Engineer: The target is a peptidoglycan-binding protein from Limnobaculum: MKPYSVTFIHALDYLLRAEGGYVNDPADRGGETKYGISKRAYPHLNIAALTEEQATDIYYRDYWLKAKCDQLPPGISLMVFDGIVQHGSTTAIQQLQRAPGVTDDGIIGQRTLISANTTMVSVRFICQRILTQRSRTYARIVANNPSQAKFISGWFNRLDSLMLAVEEVVG

The starting nanobody, numbered sequentially like the target: QVQLVESGGGLVQVGGSLRLSCVVSGSVAALLRMGWYRQAPGKRREMVADISSNGDTNYAGSVKGRFTISRDNAKKTSYLQMNNVKPEDTGVYYCRLVANGYYWGQGTQVTVSS

Predicted starting complex, target first:
């Protein structure tokens, strides 16, 4: 496997454990999903033949680099990376943008990057504000569709695990 | 280049003990998570234990209470203490490193005999 950043691999390791689908044996996944990569998301990919290196590169290219997580402080990058998987790119970037108070257009541009990298408050505080934004998203989902309330415990367990992972890198 | 070298495998009697070691060599910036997996003939590779950089451990249910994982960060080494071994513990044991990538050892055979 080619070397990646420690920050990316830490975030990916957390993500795969949080998705409940961390798999090191490509023959055992069965069905349409391997390493958390699904046939639905990648219909032209031979999922059964997917290697760990190929899966890691997919997450790096299509999620990490696409959202410019390599240009965010450690901790914030993990928050955005997980948020993209959970809520999609636009929502996750808006949640980031609202934390330091920049325009929340869902586009990660220079203003967003500068604000995230030069904040007067701690990285941990920004991560806490992102969690507040994710919590408001959960509240809106349930308010709009009360049948979703059955997922609240799992959603907040994920947020708790996420902050534990953030503490490993901001420390 | 990063290399993982397992040692300590071999033959052990049911109820006995064995200690596996995995030494990390090469240039690596951080050792985030160290772990042990095993694969029995005809079975898929399964997680046995892992340990985070701050010492938090996780175990497969089938080995909890019998196996103990530890690490020595200064020596870049993880250890798997296998106590009260059972026939179902037979297999190839692989160490795994999470660092600036995912790295695997070559594997060491553990055979539990009656």
């Amino acid at each position: 496997m080619k070397p990646y950043s420690v920050t990316f691999i830490h975030a990916l390791d957390y993500l795969l454990r949080a998705e409940g689908g961390y798999v090191n044996d490509p023959a055992d996944r069965g069905g349409e999903t391997k390493y958390g990569i699904s046939k639905r998301a990648y219909p032209h990919l031979n999922i059964a033949a997917l290697t760990e290196e190929q899966a890691t590169d997919i997450y790096y290219r299509d999620y990490w680099l696409k959202a410019k997580c390599d240009q965010l402080p450690p901790g914030i990058s993990l928050m955005v990376f997980d948020g993209i998987v959970q809520h999609g790119s636009t929502t996750a970037i808006q949640q980031l943008q609202r934390a330091p108070g920049v325009t929340d257009d869902g586009i990660i541009g220079q203003r967003t990057l500068i604000s995230a990298n030069t904040t007067m408050v701690s990285v941990r505080f920004i991560c806490q504000r992102i969690l507040t934004q994710r919590s408001r998203t959960y509240a809106r989902i349930v308010a709009n569709n009360p049948s979703q309330a059955k997922f609240i415990s799992g959603w907040f367990n994920r947020l708790d695990s996420l902050m534990l992972a953030v503490e490993e890198v901001v420390g | 280049q990063v290399q993982l070298v397992e040692s300590g495998g071999g033959l052990v009697q049911v109820g006995g003990s064995l200690r596996l070691s995995c030494v990390v060599s090469g240039s690596v910036a951080a050792l985030l998570r160290m772990g042990w997996y095993r694969q029995a003939p005809g079975k898929r590779r399964e997680m046995v234990a892992d340990i985070s950089s701050n010492g938090d451990t996780n175990y497969a249910g089938s080995v909890k209470g019998r196996f103990t994982i530890s690490r020595d960060n200064a020596k870049k080494t993880s250890y798997l203490q296998m106590n009260n071994v059972k026939p179902e513990d037979t297999g190839v044991y692989y160490c795994r490193l999470v660092a600036n990538g995912y790295y695997w050892g070559q594997g060491t055979q553990v055979t539990v005999s009656s």

Analyst: All structures and binding effects here are predictions from computer models, not measurements.

Engineer: The binder's Ala99, in CDR3, grazes the target's Val6 and Ile9, while Gly101 grazes Met1 and Ile9. How would A99M with G101R change engagement?

Analyst: It sharply weakens predicted engagement, leaving no reliable bound structure. Long side chains may crowd this part of the loop, though neither mutation can be blamed individually.

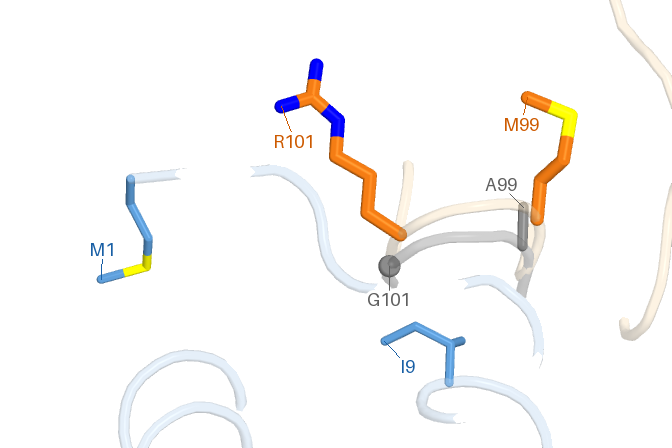
A99M and G101R near the target's Met1 and Ile9, with old side chains gray, new ones orange and target residues blue. Throughout, dashed lines are the polar contacts of just the one model drawn; the discussion ignores those that don't recur across predictions.

Engineer: Leu32 in the binder's CDR1 rests against the target's Val6 and His10. Would L32I bind weaker than the starting design, or stronger?

Analyst: Weaker, the prediction says. Ile32 keeps both contacts, but the binder's Ala30 leaves the target's Val6, and its Tyr102 loses both packing and a hydrogen bond with the target's Asp13. Branching closer to the backbone may shift how the binder sits.

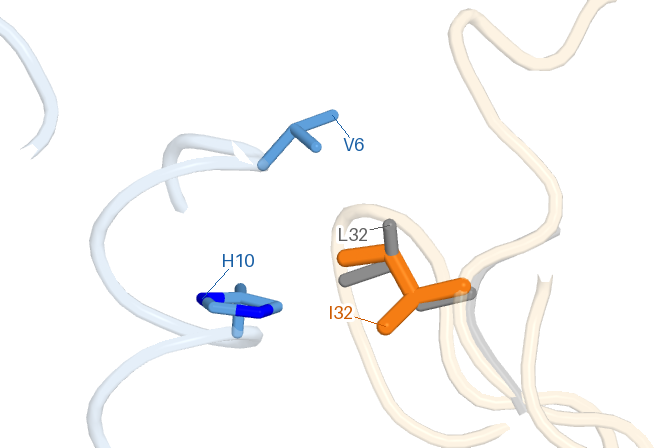
L32I beside the target's Val6 and His10.

Engineer: The binder's Arg96, in CDR3, forms a salt bridge with the target's Glu52, and Ala99 lightly touches Val6 and Ile9. Does R96V with A99W help or hurt?

Analyst: It hurts badly in the model, with no convincing placement on the target. Valine cannot form the salt bridge, and tryptophan may be too bulky. Either could be responsible.

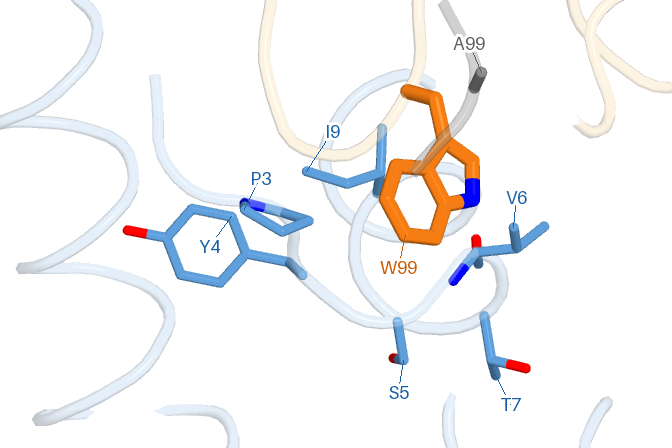
A99W overlaid on the earlier pose, near target residues Pro3 to Thr7 and Ile9.

Engineer: What's the verdict on R96A alone, at the binder arginine that pairs with the target's Glu52?

Analyst: Unfavourable, with much weaker predicted binding and no dependable pose. This isolates Arg96, and suggests that its reach and positive charge anchor the binder to that glutamate.

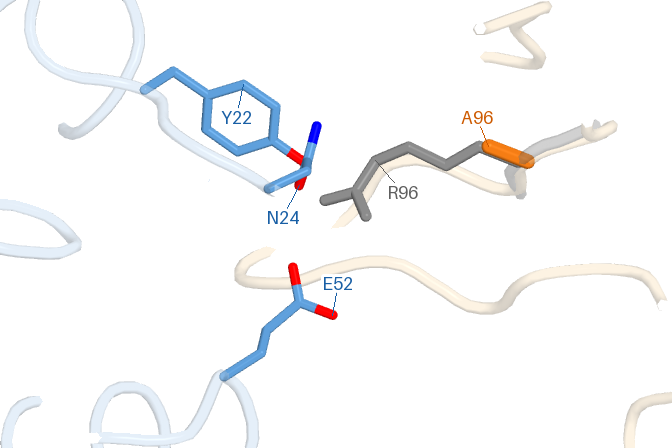
R96A overlaid on the earlier pose, with the target's Tyr22, Asn24 and Glu52.

Engineer: The backbone of Asn100, in the binder's CDR3, hydrogen-bonds to the backbone of the target's Tyr4. Evaluate N100M: better binder, worse binder, or equivalent?

Analyst: A far worse binder by prediction, and its position is uncertain. Methionine has the same backbone atoms, so that bond alone doesn't explain it. Asparagine's short polar side chain may support a turn that methionine doesn't.

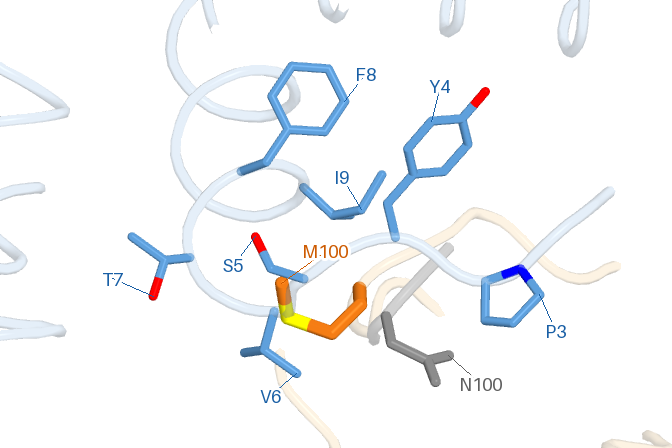
N100M overlaid on the earlier pose, alongside target residues Pro3 to Ile9.

Engineer: The binder's Ser52, in CDR2, has no consistent target contact, and Gly101 skims the target's Met1 and Ile9. Should I expect S52Y with G101E to leave binding intact, or change it?

Analyst: Expect a large change for the worse, with no credible complex. Both add bulk, and glutamate brings negative charge toward a surface carrying the target's Glu52 and Glu53. Their effects can't be separated.

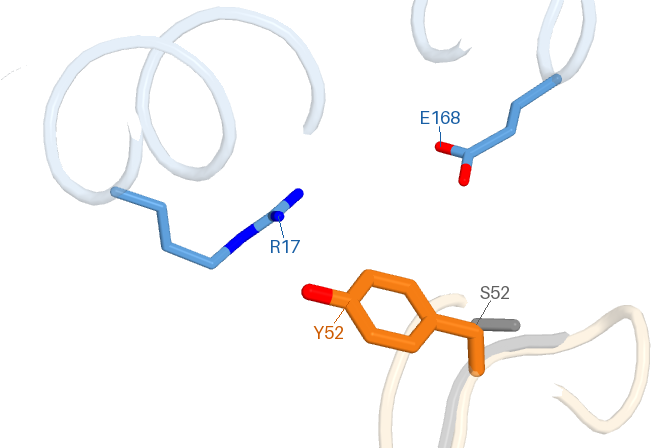
S52Y overlaid on the earlier pose, with the target's Arg17 and Glu168.

Engineer: How would A99F alone change engagement, given the binder alanine's light contact with the target's Val6 and Ile9?

Analyst: It greatly weakens modelled engagement, and no clear pose emerges. Hydrophobic neighbours don't guarantee room for a ring. Together with the methionine and tryptophan designs, this suggests position 99 needs to stay small.

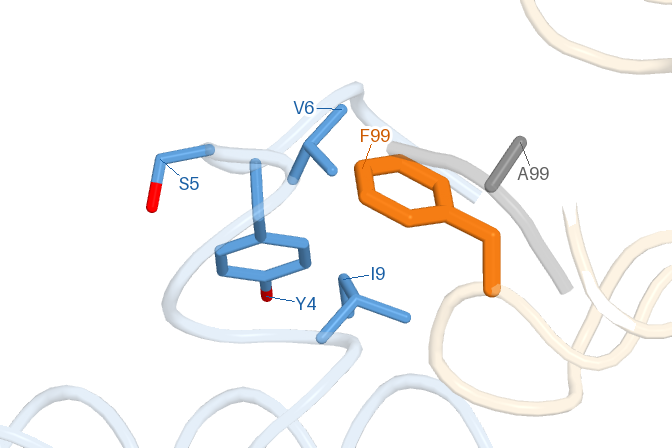
A99F overlaid on the earlier pose, near the target's Tyr4, Ser5, Val6 and Ile9.

Engineer: Back to the binder's Asn100 and its backbone bond with the target's Tyr4. Would N100T bind weaker than the best design so far, or stronger?

Analyst: Much weaker, most likely, as the model finds no trustworthy placement. Being small and polar seems insufficient. Threonine branches next to the backbone and may resist turn shapes that asparagine adopts readily.

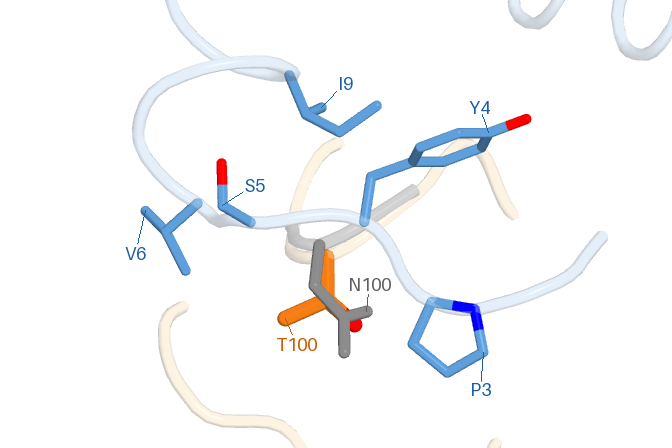
N100T beside the target's Pro3, Tyr4, Ser5, Val6 and Ile9.

Engineer: The binder's Gly101 only brushes the target's Met1 and Ile9. Does G101W help or hurt?

Analyst: It hurts predicted binding severely, leaving the complex ill-defined. Glycine may be needed for its backbone freedom or because space is tight, and either fits the arginine and glutamate designs too. The best design so far is still the starting one.

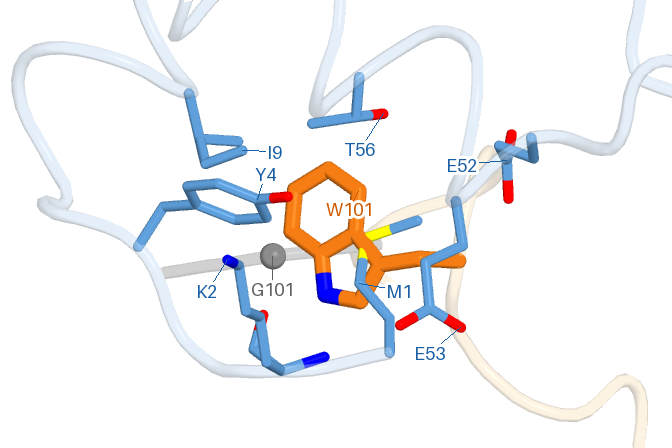
G101W overlaid on the earlier pose, with target residues including Met1, Tyr4, Ile9, Glu52 and Glu53.

Engineer: In the binder's CDR3, Asn100 bonds to the target's Tyr4 backbone. Tyr102 lies against the target's Met1, Ile9, Leu12, Asp13 and Glu52, and hydrogen-bonds to the Asp13 backbone. What's the verdict on N100D with Y102F?

Analyst: Favourable: predicted binding improves, and both mutations carry forward in the best design so far. Asp100 keeps the Tyr4 bond and adds contact with the target's Pro3. Phe102 gives up the hydrogen bond and Met1, keeps the other packing partners and gains the target's Leu16.

Aspartate is shaped like asparagine and probably preserves the turn, while a ring without a hydroxyl may better suit the patch formed by Ile9, Leu12 and Leu16. Neither mutation can take the credit alone.

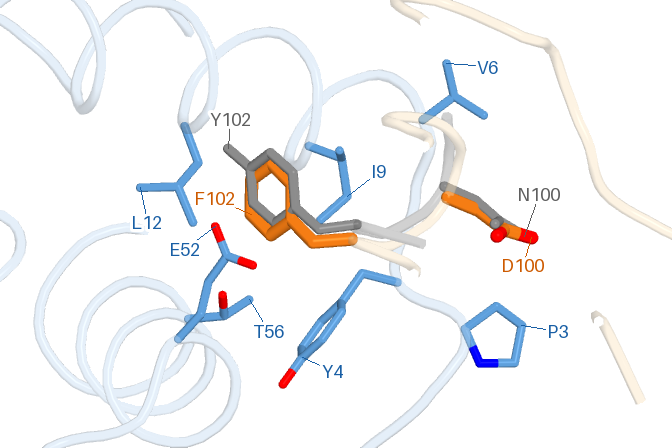
N100D and Y102F with target residues including Pro3, Tyr4, Ile9, Leu12 and Glu52.

Engineer: In this design, the binder's Gly101 grazes just the target's Ile9. Evaluate G101W here: better binder, worse binder, or equivalent?

Analyst: A much worse binder in the model, again without a reliable pose. Changing both neighbours apparently supplies neither the room nor the loop shape that tryptophan would need.

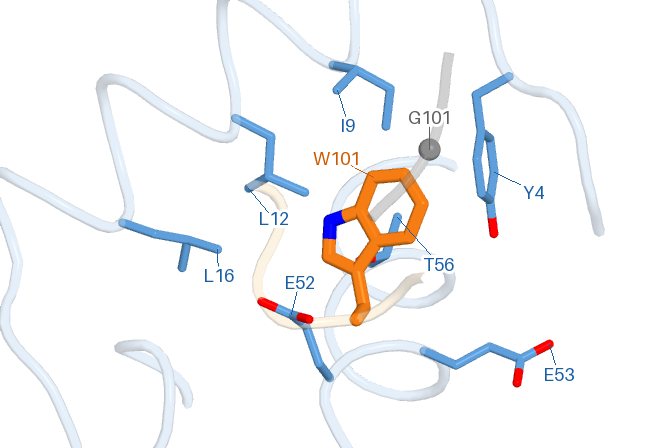
G101W overlaid on the earlier pose, with target residues including Tyr4, Ile9, Leu12, Glu52 and Glu53.

Engineer: The binder's Arg96 pairs with the target's Glu52, and Phe102 covers Ile9, Leu12, Asp13, Leu16 and Glu52. Should I expect R96E with F102L to leave binding intact, or change it?

Analyst: Change it, and much for the worse by prediction, with no settled placement. Glutamate would probably repel Glu52, and leucine offers less surface than the ring. Since losing Arg96 was already damaging alone, this says little about leucine.

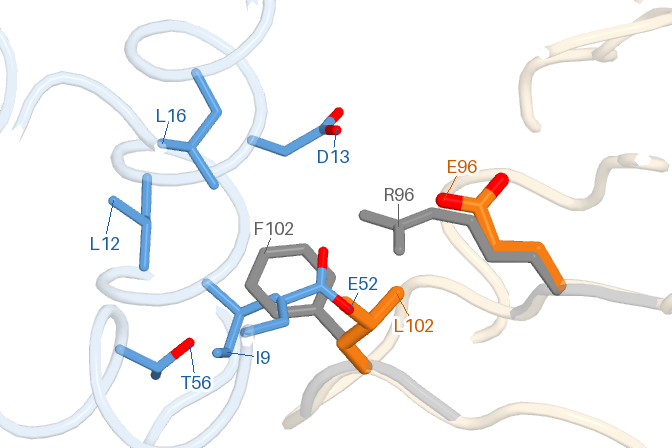
R96E and F102L overlaid on the earlier pose, with target residues including Ile9, Leu12, Leu16 and Glu52.

Engineer: Arg33 in the binder's CDR1 forms a salt bridge with the target's Asp13 and lies against the like-charged Arg17. The binder's Asp100 touches the target's Pro3 and bonds to the Tyr4 backbone. How would R33K with D100E change engagement?

Analyst: It weakens computed engagement drastically, and no convincing pose remains. Both charges are conserved, so shape probably matters. Lysine lacks arginine's flat, multi-pronged end, and the longer glutamate may not support the turn. Which matters more is unresolved.

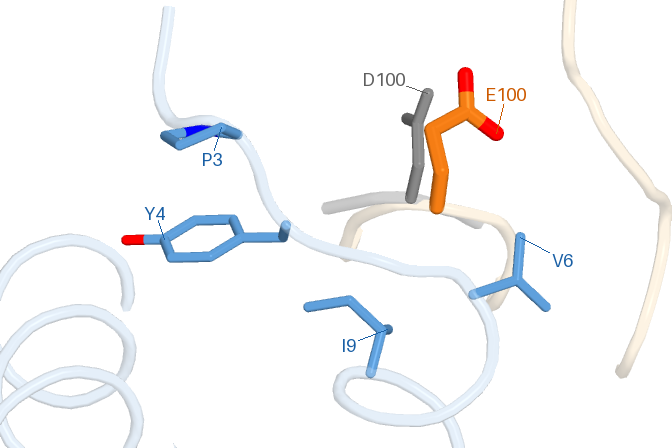
D100E near the target's Pro3, Tyr4, Val6 and Ile9.

Engineer: The binder's Phe102 sits on the target's Ile9, Leu12, Asp13, Leu16 and Glu52. Would F102Q bind weaker than the best design so far, or stronger?

Analyst: Far weaker, most likely; the model can't place it with confidence. A flexible polar amide is probably a poor substitute for a ring on this largely hydrophobic patch. This design isolates position 102 and supports its importance.

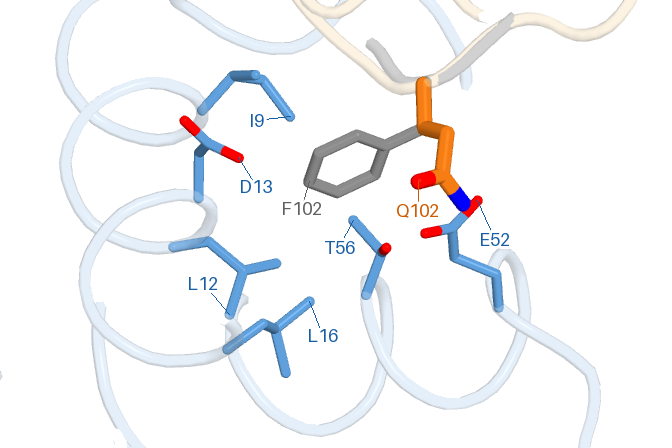
F102Q overlaid on the earlier pose, with the target's Ile9, Leu12, Asp13, Leu16, Glu52 and Thr56.

Engineer: Take the binder's Arg96, paired with the target's Glu52, and Phe102, on that same patch. Does R96G with F102V help or hurt?

Analyst: It hurts heavily in the prediction, with no dependable bound structure. Glycine removes the salt bridge, and valine is probably too short to cover the patch. The arginine loss could account for the result by itself.

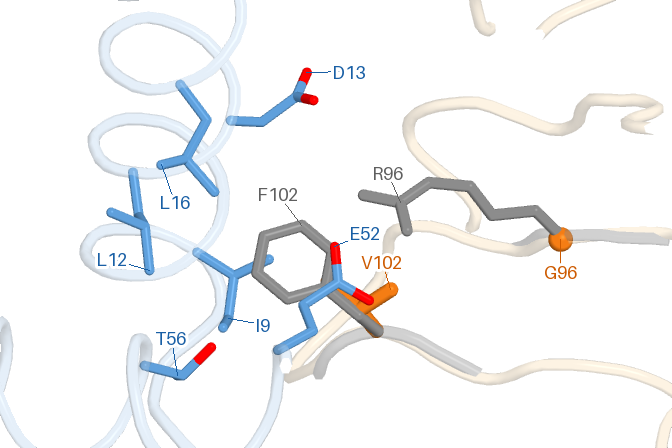
R96G and F102V overlaid on the earlier pose, with target residues including Ile9, Leu12, Leu16 and Glu52.

Engineer: Tyr103 in the binder's CDR3 makes no persistent contact with the target. What's the verdict on Y103F?

Analyst: Favourable: modelled binding improves, so it joins N100D and Y102F in the best design so far. Phe103 has no persistent contact either, and the binder's Asp100 loses its packing with the target's Pro3 and its backbone bond to Tyr4. The contacts don't explain the gain, though dropping the hydroxyl might subtly alter the loop.

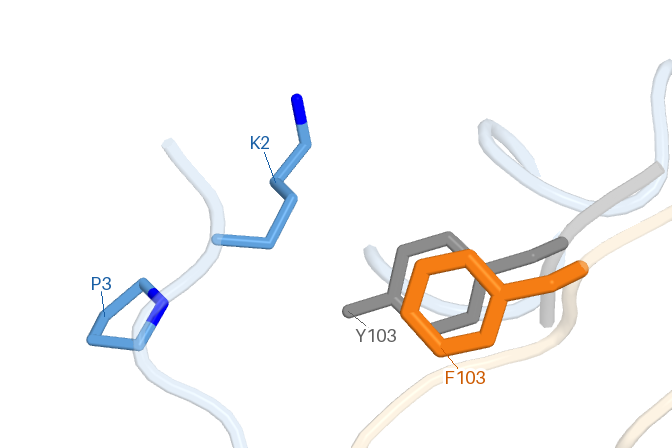
Y103F with the target's Lys2 and Pro3.

Engineer: The binder's Arg33 still pairs with the target's Asp13 and rests on Arg17, while Asp100 now just skims Tyr4, Val6 and Ile9. Evaluate R33I with D100V: better binder, worse binder, or equivalent?

Analyst: A far worse binder by prediction, with no credible pose. Isoleucine ends the charge clash with Arg17 but also the salt bridge. Valine branches like threonine and may similarly upset the turn. Either could be the cause.

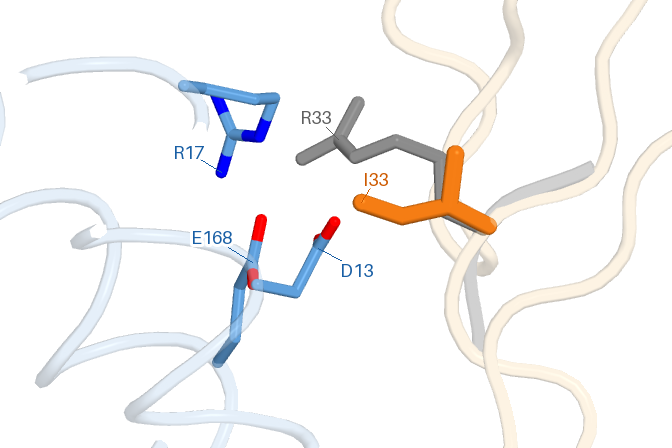
R33I overlaid on the earlier pose, with the target's Asp13, Arg17 and Glu168.

Engineer: Which design is best overall?

Analyst: The one carrying N100D, Y102F and Y103F. It is predicted to bind far better than the start, with moderate confidence in its interface.

Its sequence is: QVQLVESGGGLVQVGGSLRLSCVVSGSVAALLRMGWYRQAPGKRREMVADISSNGDTNYAGSVKGRFTISRDNAKKTSYLQMNNVKPEDTGVYYCRLVADGFFWGQGTQVTVSS

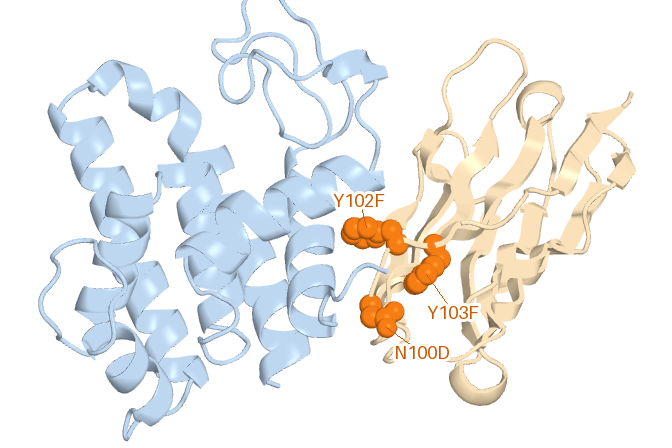
The whole final complex, with the target pale blue, the binder pale orange and the side chains that differ from the start as orange spheres.

Engineer: What does this target want from a binder?

Analyst: The predictions favour an aromatic ring at binder position 102, phenylalanine in the best design, over the target's Ile9, Leu12 and Leu16. Two binder arginines flank it: Arg96 pairs with the target's Glu52, and Arg33 with Asp13. The evidence is firmer for Arg96, since Arg33 never changes alone.

Around these, the binder's Ala30 and Leu32 cover the target's Val6, with Leu32 also reaching His10. The binder's Val98 rests on Asp13, and its framework Trp104 hydrogen-bonds to Glu52.

In CDR3, the models favour small Ala99 and Gly101 with asparagine or aspartate between them, probably for loop shape, and phenylalanine at 103 for reasons that remain unclear. They disfavour bulk at 99 or 101, methionine or threonine at 100, glutamine at 102, isoleucine at 32 and loss of the arginine at 96.